# Shaping a minibinder for an archaeal hydrolase

Our target is a putative haloacid dehalogenase domain protein hydrolase from Candidatus Lokiarchaeota archaeon.

Target sequence: MKNHKIEWLIFDAWGVIYTKRNFIHSFLYPFLKQRDPHIQEDELYKEYFKASRGTFASKDFWENIGFKQEYPEIEQQYLNSVSCLDDQFIEWIPKFKEYYRVALLSNDVEEWSKFLLQKYNITRHFEKIIISGEVGFRKPGVEIFEYFLEITNASPSRCVFVDDRLANLKASAEVGMNTIRFIRKDSKTPFCSEFEVGSFQELWHVLLNVLS

Starting binder sequence: PSYILSILRKFISDEAELYRAFKAFLKRYGLDTSVSFSDFLDTDDSEDLLDFIYDFDFFGDDDFEDFLD

Every structure and binding effect described here is a computed prediction, not a laboratory measurement.

## The first helix and the target's Arg53

We begin with binder Ile7 to Val and Gly30 to Ala. Ile7 rests against the target's Glu41, Asp42 and Tyr45, while Gly30 grazes its Lys170. When these substitutions are introduced, the predicted complex is tighter, and this becomes the parent sequence, the one we build on. Both positions keep their partners. Binder Phe11 gains contact with target Asp42, while binder Lys10 loses its polar bonds. These contacts don't explain the gain.

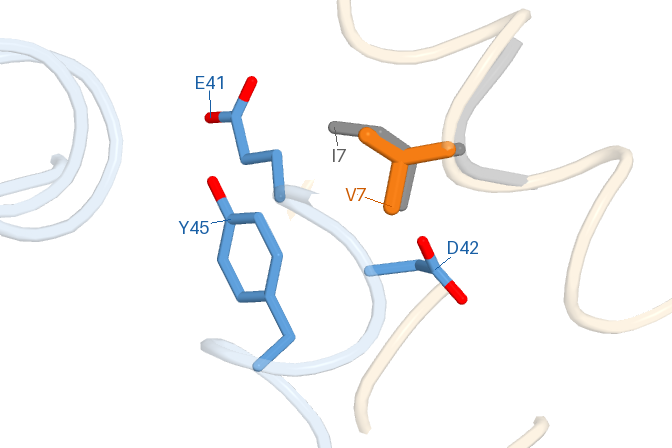
Ile7 to Val, with the old side chain gray, the new one orange, and target Glu41, Asp42 and Tyr45 blue. Each close-up shows one of several predicted models, with close polar atoms joined by dashes; the description keeps to bonds found in a majority of the models.

Now take Tyr3 to Glu, Asp55 to Tyr and Phe59 to Tyr. Tyr3 meets target Asn22 and His25, Asp55 pairs with target Arg53, and Phe59 has no regular partner. This combination likely disfavors complex formation in the model. Glu3 hydrogen-bonds to His25 instead of Asn22, and both new tyrosines lean on Arg53, apparently a poor trade overall.

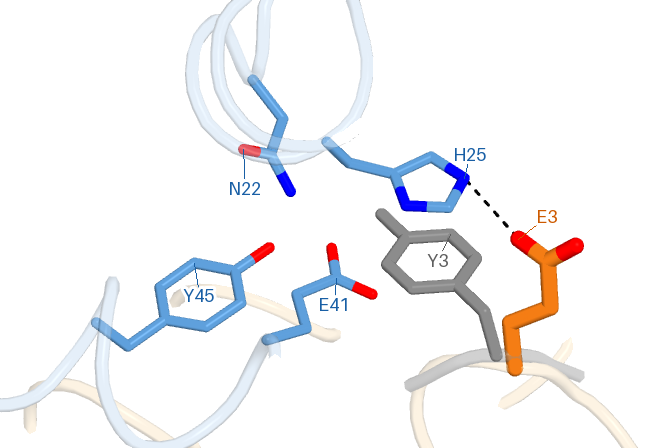
Tyr3 to Glu, with target Asn22, His25, Glu41 and Tyr45.

Next, Asp55 to Tyr and Phe59 to Tyr come with Arg28 to Lys, changing a residue that pairs with target Glu174. Here the substitutions lower predicted binding. Lys28 and Tyr55 make no lasting contact, Tyr59 touches target Arg53, and binder Asp51 loses its bridge to that arginine. The recurring tyrosines are plausible suspects.

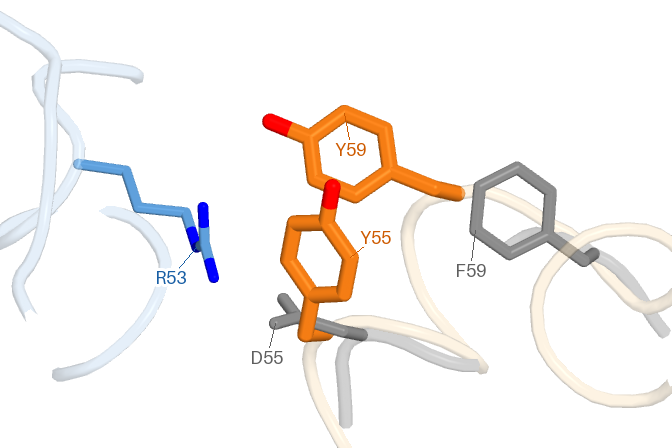
Asp55 to Tyr and Phe59 to Tyr, with target Arg53.

## The fourth helix

Consider Phe25 to Met, Glu47 to Arg and Tyr54 to Phe. On the target, Phe25 brushes Ala167, Glu47 touches Asn22 and Tyr45 and pairs with Arg165, and Tyr54 lies against Phe49 and Arg53. With these substitutions, the modelled binder appears to bind more tightly, so all three join the parent sequence.

Met25 has no regular partner, Arg47 hydrogen-bonds to target Asn22 and lies along Tyr45 and Arg165, and Phe54 nestles among target Tyr45, Lys46 and Phe49. Dropping the hydroxyl may suit that aromatic patch, though we cannot assign individual credit.

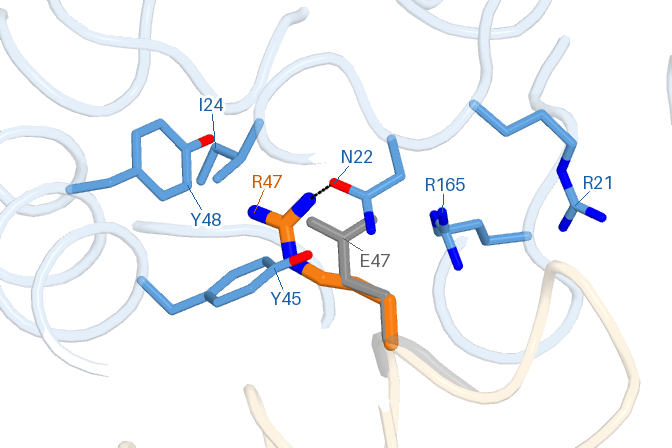
Glu47 to Arg, with target residues including Asn22, Tyr45 and Arg165.

We then try Arg47 to Asp, Asp51 to Glu and Phe58 to Asn. Arg47 holds target Asn22, Asp51 pairs with target Arg138, and Phe58 rests on target Arg53. Assessed for binding, this variant is predicted to bind far less strongly than the parent sequence. It has no reliable placement, so we cannot read its contacts.

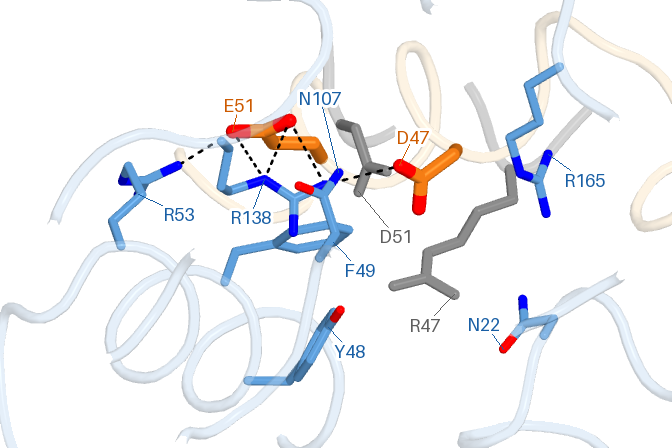
Arg47 to Asp and Asp51 to Glu, with target residues including Asn22, Arg138 and Arg165.

What about Phe11 to Leu with Asp55 to Tyr? Phe11 touches target Asp42 and Lys46, and Asp55 now just skims target Phe49. When this pair is introduced, the computed complex is much weaker, and its geometry is uncertain. Tyr55 is again a suspect, but leucine may also pack less well.

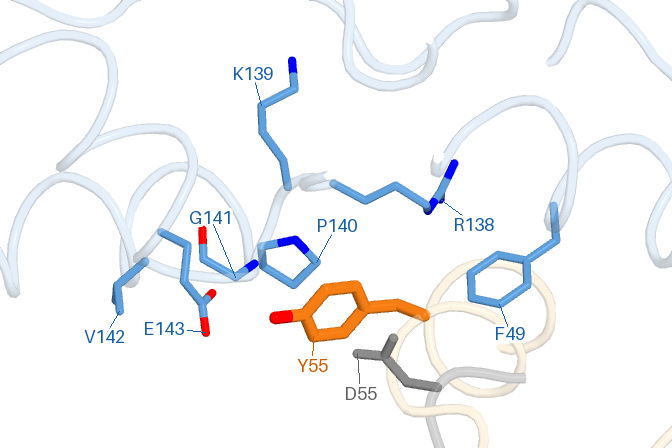
Asp55 to Tyr, with target residues including Phe49, Arg138 and Pro140.

## The central loop and the fourth helix

Our next design carries Leu31 to Pro, Val35 to Ile and Phe59 to Tyr. On the target, Leu31 contacts Leu166, Lys170 and Phe191, Val35 contacts Pro190 and Phe191, and Phe59 grazes Arg53. These substitutions likely disfavor complex formation, by a large predicted margin. No trustworthy arrangement emerges. Proline restricts the backbone and may distort this hydrophobic loop.

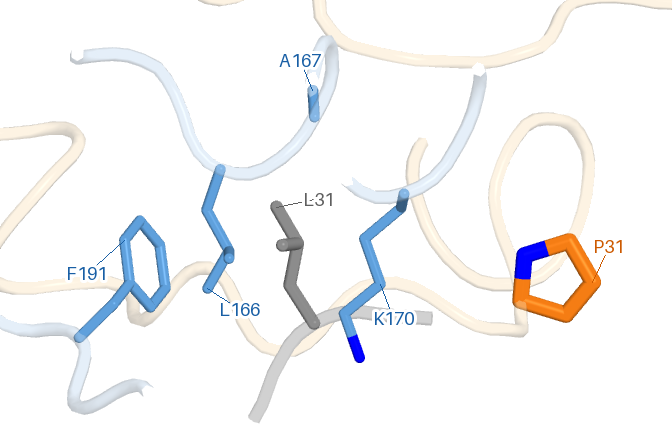
Leu31 to Pro, overlaid on the parent's pose, with target Leu166, Ala167, Lys170 and Phe191.

Now we combine Ser2 to Asn with Asp51 to Glu. Ser2 has no regular partner, and Asp51 bridges to target Arg138. Here the pair keeps predicted binding about steady, and the parent sequence stays. Asn2 remains free, while Glu51 keeps the bridge and reaches target Phe49. The site seems to accommodate a longer acid.

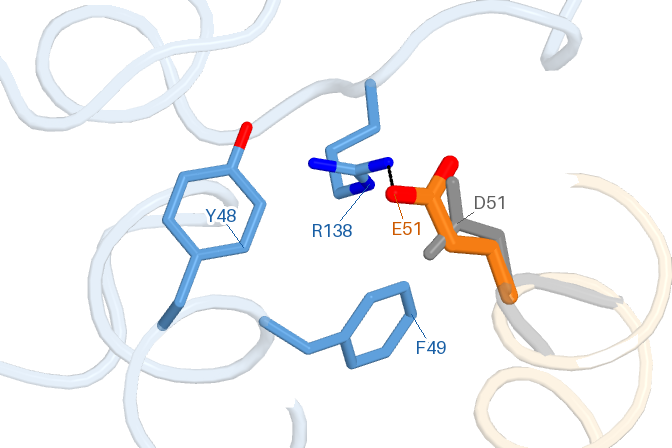
Asp51 to Glu, with target Tyr48, Phe49 and Arg138.

Asp51 to Glu returns with Arg28 to Lys, at a position now lacking a consistent target contact. With these substitutions, the modelled binder appears to bind about as tightly, and neither is kept. Lys28 stays unengaged and Glu51 again meets target Arg138 and Phe49, so preserving charge is probably enough here.

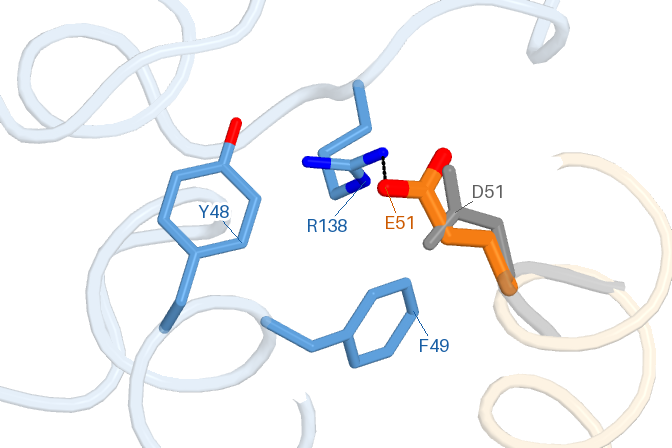
Asp51 to Glu, shown beside target Tyr48, Phe49 and Arg138.

Take Asp42 to Lys, Phe54 to Leu and Phe58 to Ile. Binder Asp42 pairs with target Lys188, Phe54 occupies the aromatic patch, and Phe58 touches target Arg53. Assessed for binding, the variant is expected to bind about as strongly as the parent sequence, which we retain. Lys42 loses the bridge, Leu54 keeps the same neighbors, and Ile58 meets target Phe49 and Lys50. Aliphatic side chains can apparently stand in for these rings.

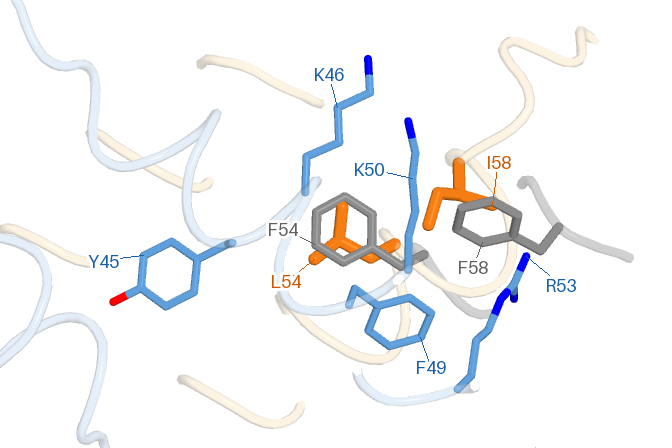
Phe54 to Leu and Phe58 to Ile, with target Tyr45, Lys46, Phe49, Lys50 and Arg53.

Next come binder Asp42 to Trp, Arg47 to Val and Phe58 to Asp, whose old partners include target Lys188, Asn22 and Arg53, respectively. When these are introduced, the predicted complex is essentially no different in strength, and the parent sequence stands. Trp42 brushes Lys188, Val47 touches Asn22, and Asp58 forms a salt bridge with Arg53. That new bridge may offset the polar bonds lost.

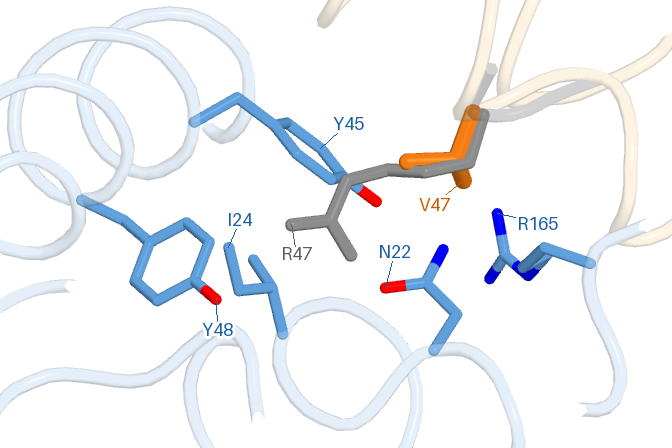
Arg47 to Val, with target residues including Asn22, Tyr45 and Arg165.

## Around the target's Phe191 and Phe49

Consider Leu31 to Met, Val35 to Glu and Phe40 to Tyr. All three original side chains gather around target Phe191. These substitutions likely disfavor complex formation, and the computed loss is large. The binder finds no dependable position, perhaps because a charge and a hydroxyl intrude on a hydrophobic cluster.

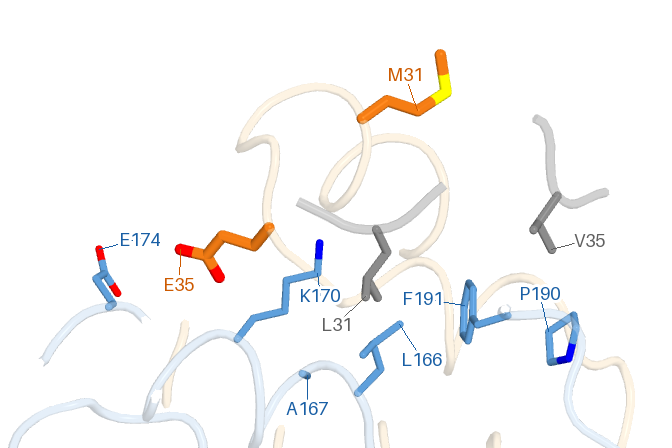
Leu31 to Met and Val35 to Glu, overlaid on the parent's pose, with target residues including Leu166, Pro190 and Phe191.

Now we pair Leu31 to Pro with Asp51 to Glu, changing residues that meet target Phe191 and Arg138, respectively. Here the substitutions sharply lower predicted binding, leaving the placement unresolved. Since Glu51 is tolerated in other designs, proline is the probable cause.

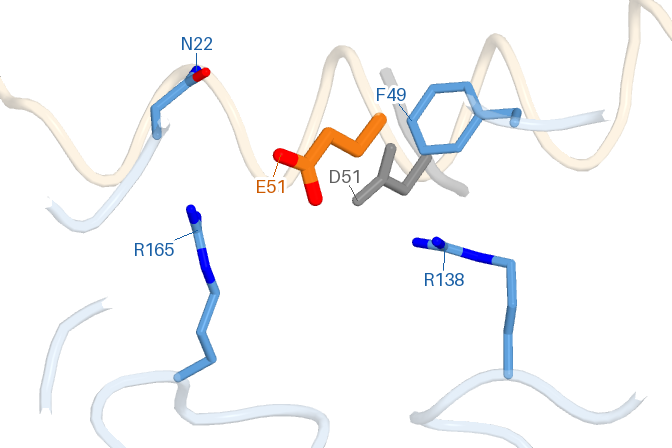
Asp51 to Glu, with target Asn22, Phe49, Arg138 and Arg165.

Another design carries Leu50 to Asp, Phe54 to Tyr and Asp55 to Glu. Leu50 rests on target Tyr45, Phe54 shares that patch, and Asp55 skims target Phe49. With these changes, the modelled binder appears to bind far less tightly. Its contacts are uncertain, but pressing a carboxylate against Tyr45 could carry a high cost in lost hydration.

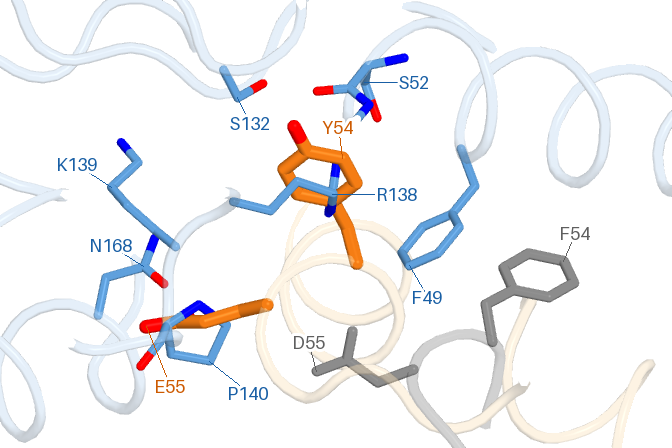
Phe54 to Tyr and Asp55 to Glu, overlaid on the parent's pose, with target residues including Phe49, Arg53 and Arg138.

What about Thr33 to Ser with Asp55 to Tyr? Thr33 has no regular partner, and Asp55 lightly meets target Phe49. Assessed for binding, this variant is predicted to bind much less strongly than the parent sequence. Ser33 remains free and Tyr55 still grazes Phe49, so the contacts offer no explanation.

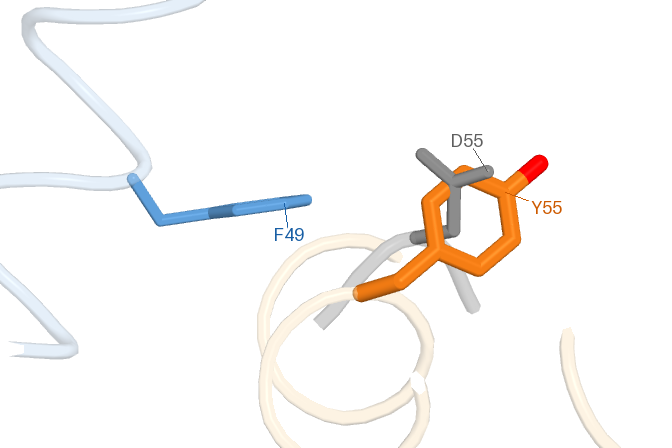
Asp55 to Tyr, with target Phe49.

## Near the target's Lys188

We turn to Lys10 to Arg and Thr43 to Phe. Lys10 touches target Asp42, and Thr43 fits against target Lys188, Thr189 and Pro190. When these are introduced, the predicted complex is far weaker, with no settled arrangement. The loop may fit a small side chain better than a bulky one.

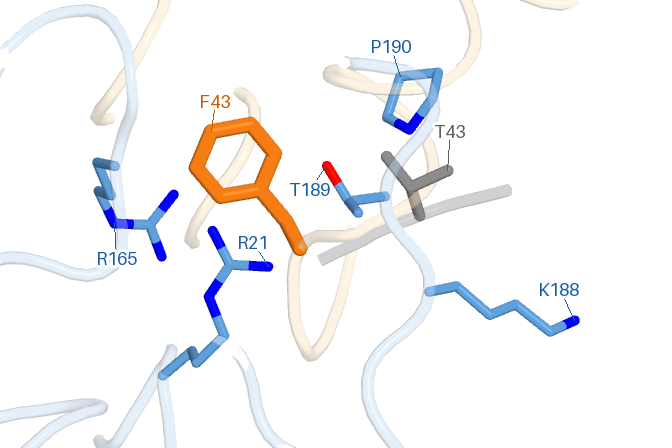
Thr43 to Phe, overlaid on the parent's pose, with target residues including Lys188, Thr189 and Pro190.

Now take Thr43 to Gln, Arg47 to Phe and Asp48 to Glu. Thr43 meets that same target loop, Arg47 hydrogen-bonds to target Asn22, and Asp48 pairs with target Arg165. This set likely disfavors complex formation, strongly so in the model. No reliable placement emerges; crowding at binder position 43 or disrupted polar bonds could be responsible.

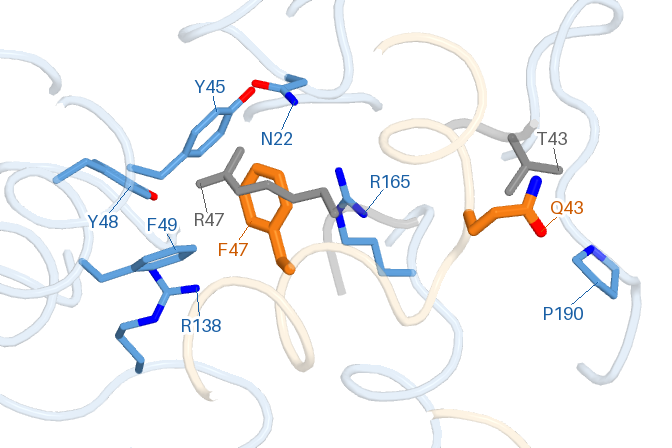
Arg47 to Phe and Thr43 to Gln, with target residues including Asn22, Tyr45, Arg165 and Pro190.

## The whole interface

The best predicted design carries Ile7 to Val, Phe25 to Met, Gly30 to Ala, Glu47 to Arg and Tyr54 to Phe, and its interface is modelled with confidence.

Final sequence: PSYILSVLRKFISDEAELYRAFKAMLKRYALDTSVSFSDFLDTDDSRDLLDFIFDFDFFGDDDFEDFLD

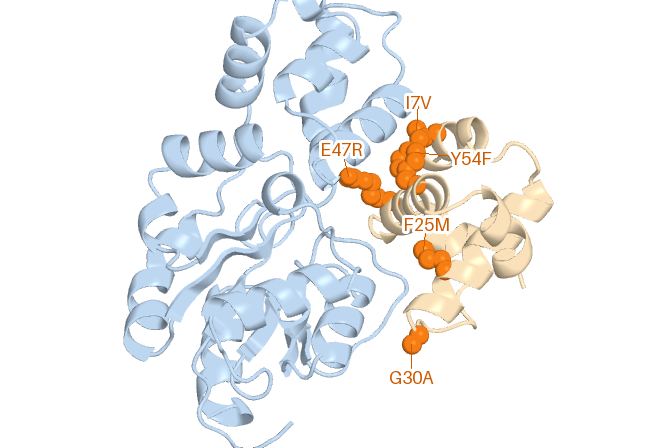
The final complex, with the target pale blue, the binder pale orange, and side chains changed from the start as orange spheres.

So what does this target want? The predictions favor two hydrophobic anchors. Binder Leu26, Leu31, Val35 and Phe40 surround target Phe191, while binder Val7, Leu50 and Phe54 cover the patch around target Tyr45 and Phe49. Leucine also seems acceptable at position 54.

The favored design also sets acids against the target's arginines: binder Asp45 with Arg21 and Arg181, Asp48 with Arg165, and Asp51 with Arg138, where Glu serves too. It keeps a compact Thr43 and an Arg47 that reaches target Asn22, although valine is tolerated at 47 in one combination. Binder positions 42 and 58 appear permissive.

The predictions argue against proline at binder position 31, tyrosine at 55, larger residues at 43, and acids at 35 or 50. Each appears only alongside other substitutions, so these cautions are inferences, best supported for Pro31 and Tyr55.